A binder to this site on a Streptomyces multiprotein-bridging factor 1 family protein faces a mixed chemical problem. Two arginines, a glutamate and a tryptophan lie among small polar and aliphatic residues, so one surface has to accommodate both kinds of charge while covering nonpolar groups. All structures and outcomes below were computed, and experiments might tell a different story.

Target sequence: MTEEQARGLGEYIKRLRESKGRGVRELARWSGLDAEVILRLESGHARHPRLDTLSSLASALEITLVDMLAESGQTTACGVPCIAAHLRQCYGHLPESVIREVEERVHRAASENDGVQQDLPPQQT

Starting nanobody (VHH): QVQLQESGGGLVQSGGSLRLSCAASRNISIFNRMGWYRQAPGNQRELVASILSNGHKAYVDSVKGRFTISRDIAENTVYLQMNSLNPEDTAVYYCKGFEQYYLTARTYWGKGTQVTVSS

Folding the sequences together gives this model.
Amino acid sequence: MTEEQARGLGEYIKRLRESKGRGVRELARWSGLDAEVILRLESGHARHPRLDTLSSLASALEITLVDMLAESGQTTACGVPCIAAHLRQCYGHLPESVIREVEERVHRAASENDGVQQDLPPQQT
Amino acid sequence: QVQLQESGGGLVQSGGSLRLSCAASRNISIFNRMGWYRQAPGNQRELVASILSNGHKAYVDSVKGRFTISRDIAENTVYLQMNSLNPEDTAVYYCKGFEQYYLTARTYWGKGTQVTVSS
């Protein structure tokens, strides 16, 4: 991922952790990750985080992995191929049906946004 | 829709043991995280123990070494073994499941089971 994407991901993780009232050491305990791994992610210094690291973190924060990746990638206009290539490159063990579904949803939203029509972003549940 | 139902609560003397069960109506392998929470009267509900889909277990400090979370995927059940109970463990205990799909996530709560520890 780009430096900007890594920074965005780190800022999102930090905001989410703080909104739940958790310190870094507490999140490390509940996620099973080293505190240093979390600090590197939050500071934007982890350019190529492992999928299992992100999955453990998403589970502990109770968000979807897709939401985590989508939130981190919102800094520049990046079409469906850009997101799909990132998912395949960094998260090649995701089922192809999952990757394709994310591609289709992003493509629809990007096309409607370019045409000045826009769907609301999905609400987190 | 998933239903979670706790059982195994009750009255026990200090130093005693109880095992709580949380039976799910569907395969518990769908949960990215399952956990036990407790709420004593006048207090906020607190996370006590959790187990992630990768098997990682974690506990709040006050129960570490005394409580053990486990799961039996074949029985669709999550357990909380509570040993060396003391009156401060008295609370309603709730089971929670967190499930995610591609673009959505769902949280499920049980109705709770009372644990009372007498001195």

Residues are numbered sequentially along each chain, without an antibody numbering scheme. Each candidate was made from, and compared with, the best design so far, called the reference. All replacements were in the binder.

## Candidate 1: positions 33 and 98

R33W replaced a CDR1 arginine that formed a salt bridge with target E62 but lay near the like-charged target R22. F98N replaced a CDR3 ring resting on target E62 and I63. The pair was predicted to be strongly deleterious, and no reliable pose emerged. Losing a charge pair and a nonpolar contact around the same glutamate may explain this.

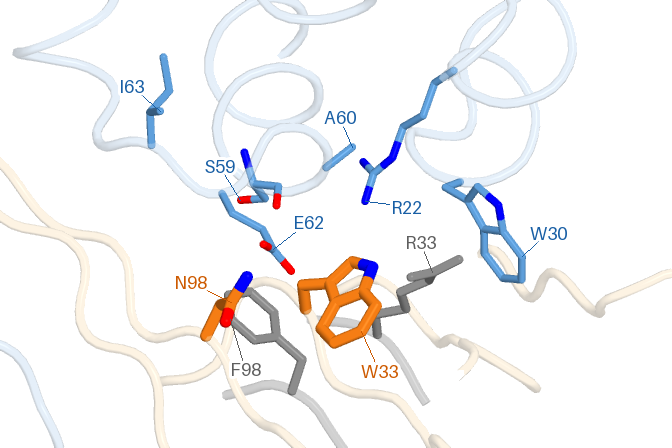
R33W and F98N are shown near target R22, E62 and I63, with old side chains gray, new ones orange and target residues blue. These views use one predicted model apiece and draw its polar contacts as dashes; only those that persist from model to model count as bonds in the text.

## Candidate 2: positions 56 and 59

H56Y and Y59I changed CDR2. H56 had hydrogen-bonded to the backbone of target R29 and G32, while Y59 only grazed target R29 and W30. The candidate underperformed badly in silico. It could not be placed with confidence, leaving either replacement a possible cause.

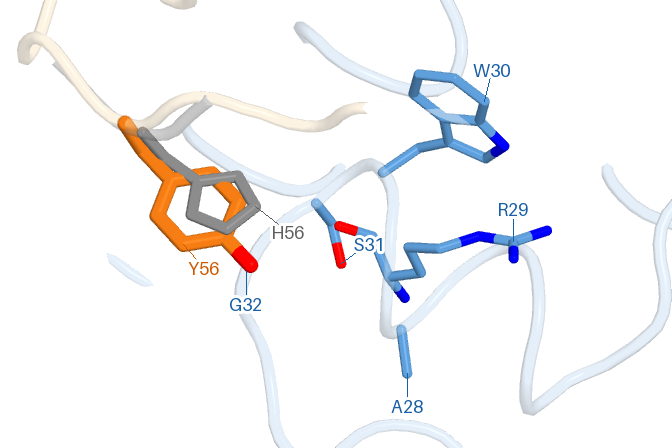
H56Y is overlaid on the reference pose beside target R29, S31 and G32.

## Candidate 3: positions 33, 58 and 103

R33K kept the charge facing target E62. A58G removed a CDR2 methyl lying against target R29 and W30, and L103Y replaced a CDR3 leucine touching target V66 and R105. The modelled interaction got stronger, and this became the reference.

In a shifted pose, K33 retained the salt bridge. G58 only brushed its former partners, and Y103 lightly touched target T64, V66 and E104. Glycine may have let CDR2 settle differently around the tryptophan, but no replacement could be credited separately.

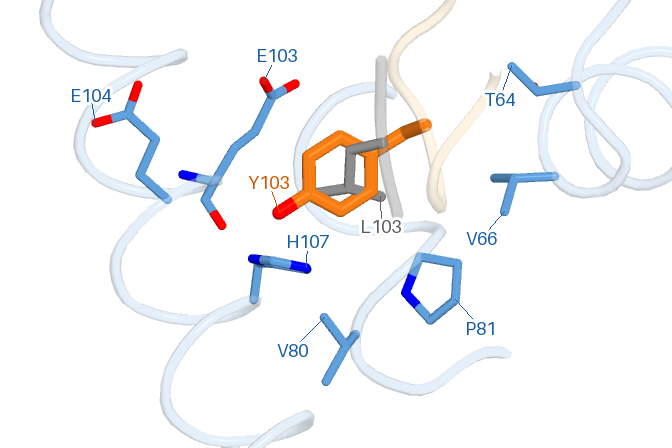
L103Y is shown near target T64, V66 and E104, with the old binder overlaid on the new pose.

## Candidate 4: positions 56 and 101

H56Y returned alongside Y101W in CDR3. H56 bonded to the backbone of target R29 and G32, whereas Y101 had no stable partner. This combination underperformed in silico.

The pose moved, and Y56 lay along target residues 29 to 32, keeping only the hydrogen bond to R29. W101 found no steady contact. Binder Q100 gained a bond to target L65's backbone and Y103 settled on target V66, yet these apparently did not compensate. Histidine may fit this backbone edge better than the longer tyrosine.

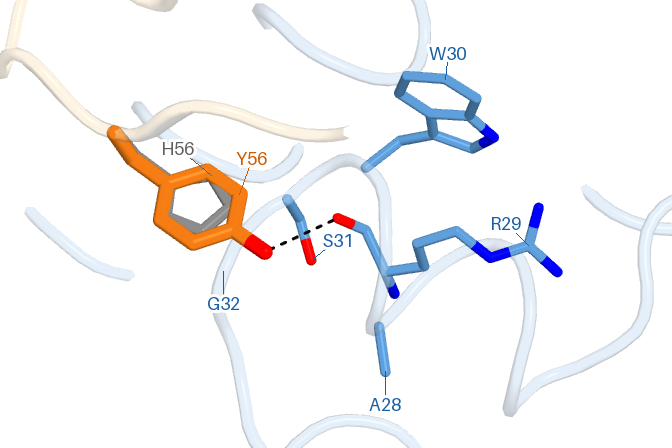
H56Y is shown along target R29 to G32, with the old binder overlaid on the new pose.

## Candidate 5: positions 33, 58 and 103

K33L removed the charge paired with target E62. G58A and Y103L restored starting residues where the reference made only light contacts, around target W30 and V66 respectively. The modelled interaction got weaker.

With the pose shifted, A58 again pressed on target R29 and W30, and L103 met target V66 and E101. L33 merely grazed target S59. The missing salt bridge was a plausible cause, although the reversions may have contributed.

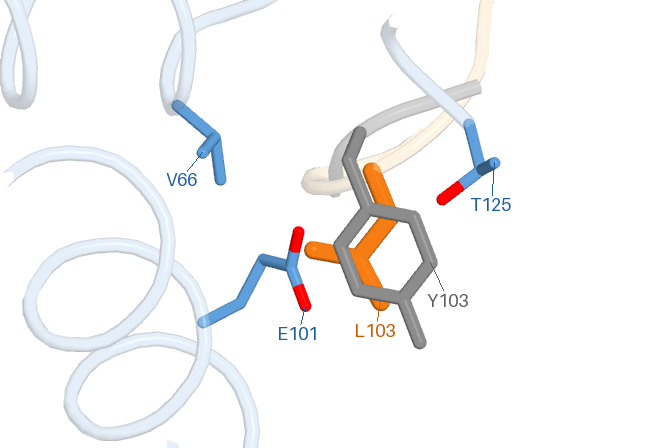
Y103L is shown near target V66 and E101, with the old binder overlaid on the new pose.

## Candidate 6: positions 58, 101 and 103

G58N added an amide beside target R29 and W30, and Y101K put a charge at a position without steady contacts. Y103F removed the hydroxyl from a ring skimming target T64, V66 and E104. Together they were predicted to be highly deleterious. No trustworthy pose was available to explain why, though crowding at position 58 was one possibility.

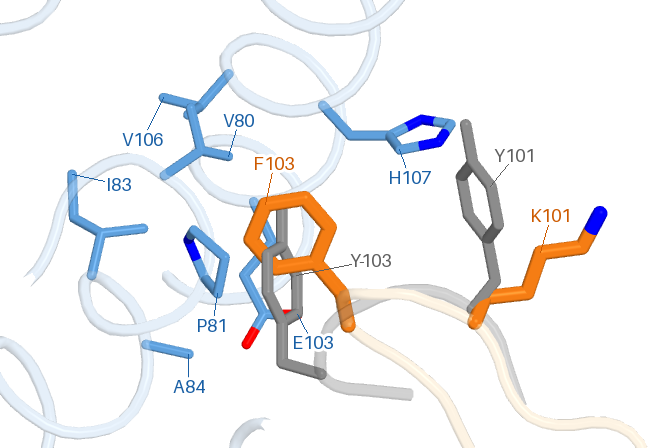
Y103F and Y101K are overlaid on the reference pose near target P81, E103 and H107.

## Candidate 7: positions 52, 98 and 104

L52I altered the branching of a CDR2 residue against target S31. F98L exchanged the ring on target E62 and I63 for an aliphatic group, and T104E charged a CDR3 position that brushed target T64. In silico, the candidate fell far below the reference and lacked a convincing pose. Hydrophobicity alone may not substitute for shape at positions 52 and 98, though the added acid could also have been responsible.

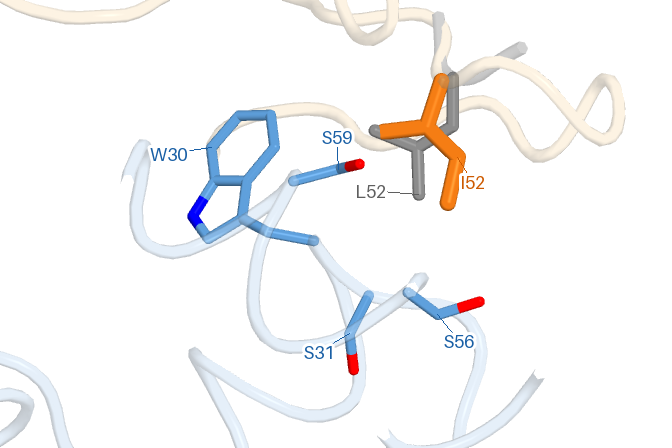
L52I is overlaid on the reference pose near target W30, S31 and S59.

## Candidate 8: positions 101 and 102

Y101R and Y102G removed adjacent CDR3 rings. Y101 had no lasting contact, and Y102 only skimmed target T64 and V66. The result outperformed the reference in silico and took its place.

R101 lightly touched target E101, while the backbone of G102 hydrogen-bonded to that glutamate. Binder Y103 now rested on target V66. Shedding poorly engaged bulk and gaining flexibility probably helped the loop approach the surface.

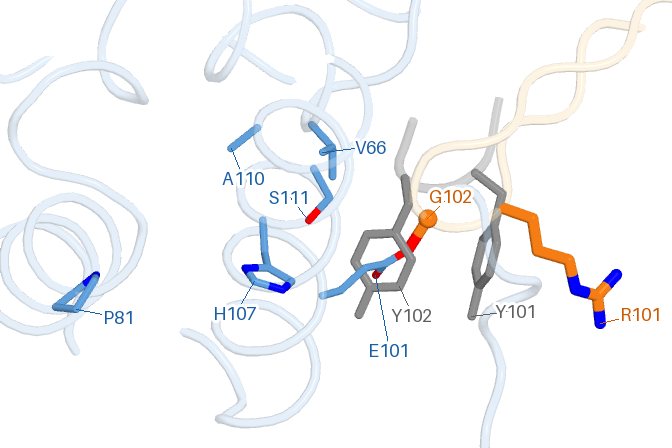
Y102G and Y101R are shown near target V66 and E101.

## Candidate 9: positions 59, 98 and 102

Y59P and F98P introduced prolines, one where tyrosine brushed target R29 and W30, the other where phenylalanine covered target E62 and I63. G102R replaced the glycine bonded to target E101. The modelled interaction became much weaker, with no dependable pose. Proline restricts the backbone and lacks an amide hydrogen, so either loop could have been distorted.

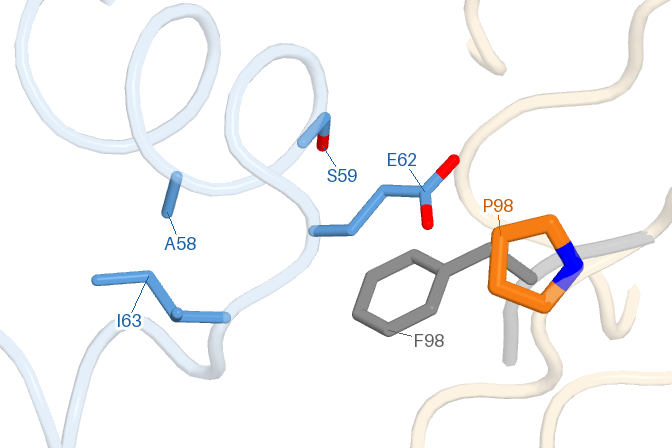
F98P is overlaid on the reference pose beside target E62 and I63.

## Candidate 10: positions 58, 104 and 105

G58F placed a ring where glycine had scarcely met target R29 and W30. T104A and A105Y changed two CDR3 residues that grazed target T64. A large deleterious effect was predicted.

F58 lay against target R29 and W30, and Y105 against target T64, which A104 still only brushed. However, the pose shifted, and binder S50 and V60 lost their contacts with W30. The new ring at 58 seemingly displaced existing packing around the tryptophan.

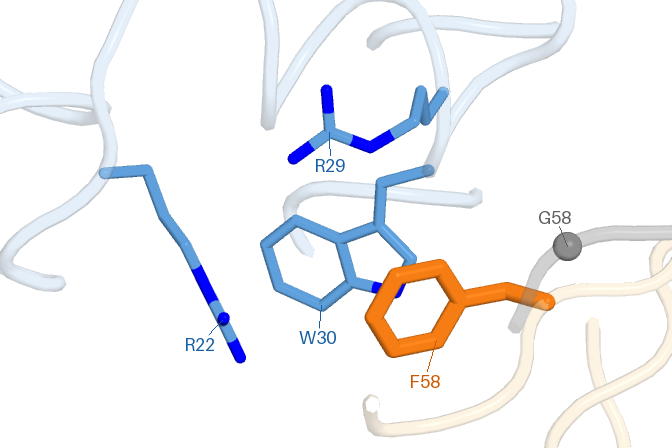
G58F is shown with target R22, R29 and W30.

## Candidate 11: positions 100 and 102

Q100Y replaced a CDR3 glutamine that touched target T64 and bonded to the backbone of target L65. G102Q replaced the glycine bonded to target E101. The candidate underperformed in silico.

Y100 kept the T64 contact, but both hydrogen bonds disappeared and Q102 had no steady partner. Binder Y103 moved from target V66 to target E101, suggesting that the larger residues had unsettled the loop.

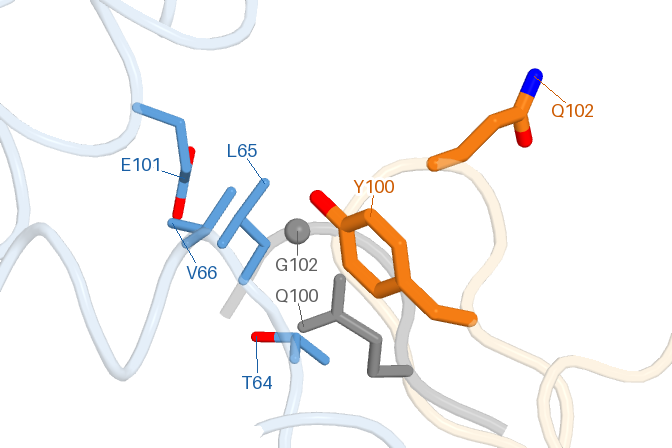
Q100Y and G102Q are shown near target T64, L65, V66 and E101.

## Candidate 12: positions 58 and 98

G58N again added an amide next to target R29 and W30, while F98S removed the ring over target E62 and I63. Predicted binding dropped sharply, and the pose was unresolved. Every candidate that changed F98 or introduced N58 had fared this way, though neither change was tested alone.

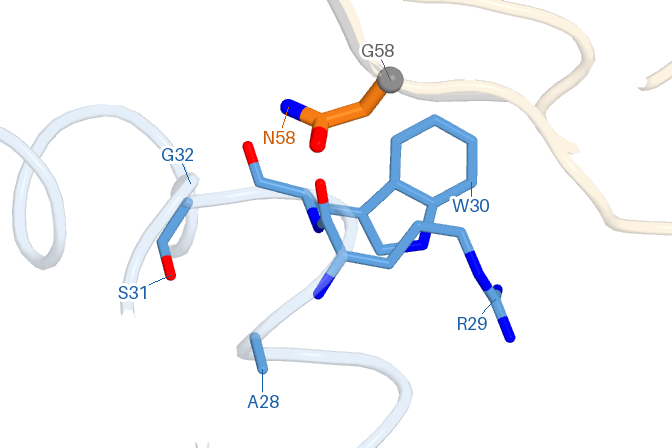
G58N is overlaid on the reference pose near target R29 and W30.

## Candidate 13: positions 102, 103 and 105

G102R, Y103W and A105Y enlarged three CDR3 residues. G102 had bonded to target E101, Y103 had contacted target V66 and R105, and A105 had grazed target T64. The set was predicted to be deleterious.

In a shifted pose, R102 formed a salt bridge with target E104, W103 lay on target E104, R105 and R108, and Y105 met target T64. These gains may have been outweighed by losing the glycine's backbone bond and the V66 contact.

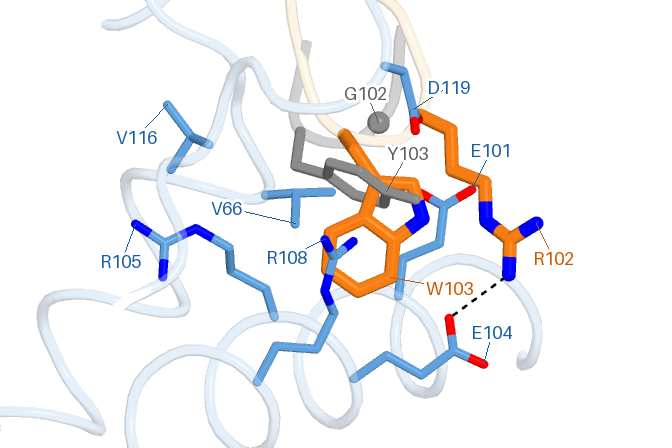
Y103W and G102R are shown near target V66, E101, E104, R105 and R108.

## Candidate 14: positions 100, 101 and 107

Q100A shortened the residue engaging target T64 and the L65 backbone. R101E reversed a charge that lightly touched target E101, and T107S trimmed a CDR3 residue with no stable contact. These replacements were predicted to be beneficial and were carried forward.

A100 stayed on target T64 without the hydrogen bond, binder E101 had no steady partner, and S107 grazed target E62. The contacts did not explain the gain, but the glutamine's bond was evidently dispensable here.

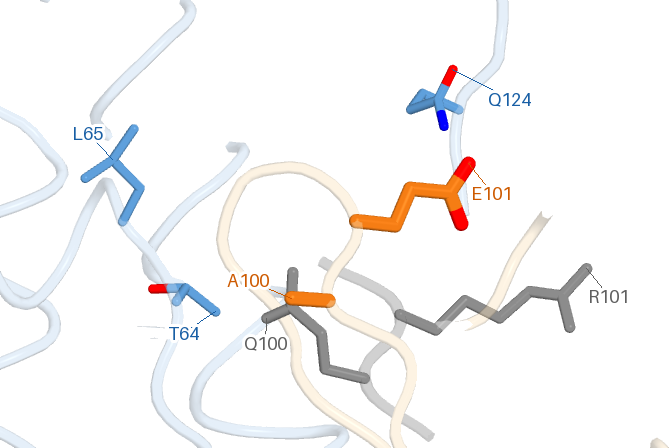
Q100A and R101E are shown near target T64 and L65.

## Candidate 15: positions 100, 103 and 107

A100K lengthened the residue on target T64, Y103F removed the hydroxyl from the ring on target V66, and S107T reversed the trimming beside target E62. The modelled interaction weakened greatly.

K100 still touched target T64, and T107 lost its light contact. F103 spread across target V66, E101, V102, E104 and R105. Placing lysine at position 100 or a purely nonpolar ring among charges might have been costly, but the contacts gave no clear answer.

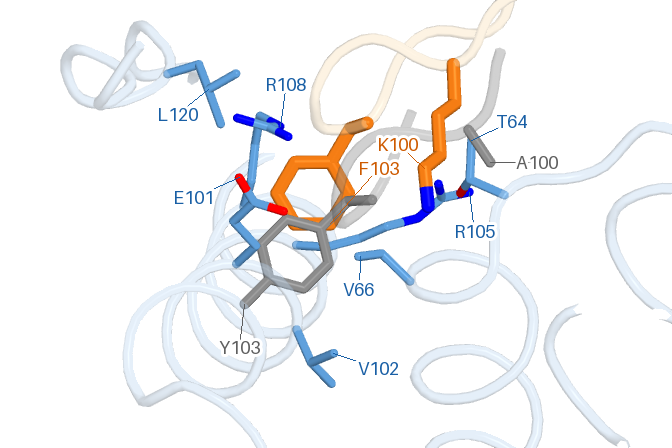
Y103F and A100K are shown near target T64, V66, E101 and R105.

## What the predictions favor

Candidate 14 was the best design, far outperforming the start in silico with a confidently modelled interface. It carried R33K, A58G, Q100A, Y101E, Y102G, L103Y and T107S.

Final nanobody: QVQLQESGGGLVQSGGSLRLSCAASRNISIFNKMGWYRQAPGNQRELVASILSNGHKGYVDSVKGRFTISRDIAENTVYLQMNSLNPEDTAVYYCKGFEAEGYTARSYWGKGTQVTVSS

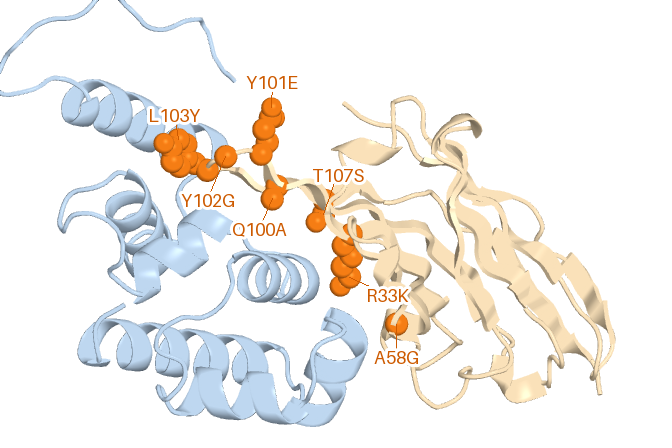
The final complex shows the target in pale blue and the binder in pale orange, with side chains that differ from the start as orange spheres.

The predictions favored positive and polar partners for target E62. Binder K33 and K96 formed salt bridges with it, despite K33's proximity to target R22, and Y37 added a hydrogen bond. The aromatic F98 covered target E62 and I63.

Around target W30, they favored close packing by binder L47, S50 and V60, with a minimal residue at 58. Binder L52 lay on target S31, N54 bonded to target S56, and H56 bonded to the backbone of target R29 and G32. The acidic binder D61 paired with target R29, which also bonded to Y59's backbone.

In CDR3, the preferred combination was a small residue at 100 on target T64, glycine at 102 and tyrosine at 103 on target V66. Since replacements always came in groups, these individual preferences remain inferences. The predictions argued against removing the charge at 33, replacing F98 or H56, crowding position 58, and enlarging CDR3 residues merely to add contacts.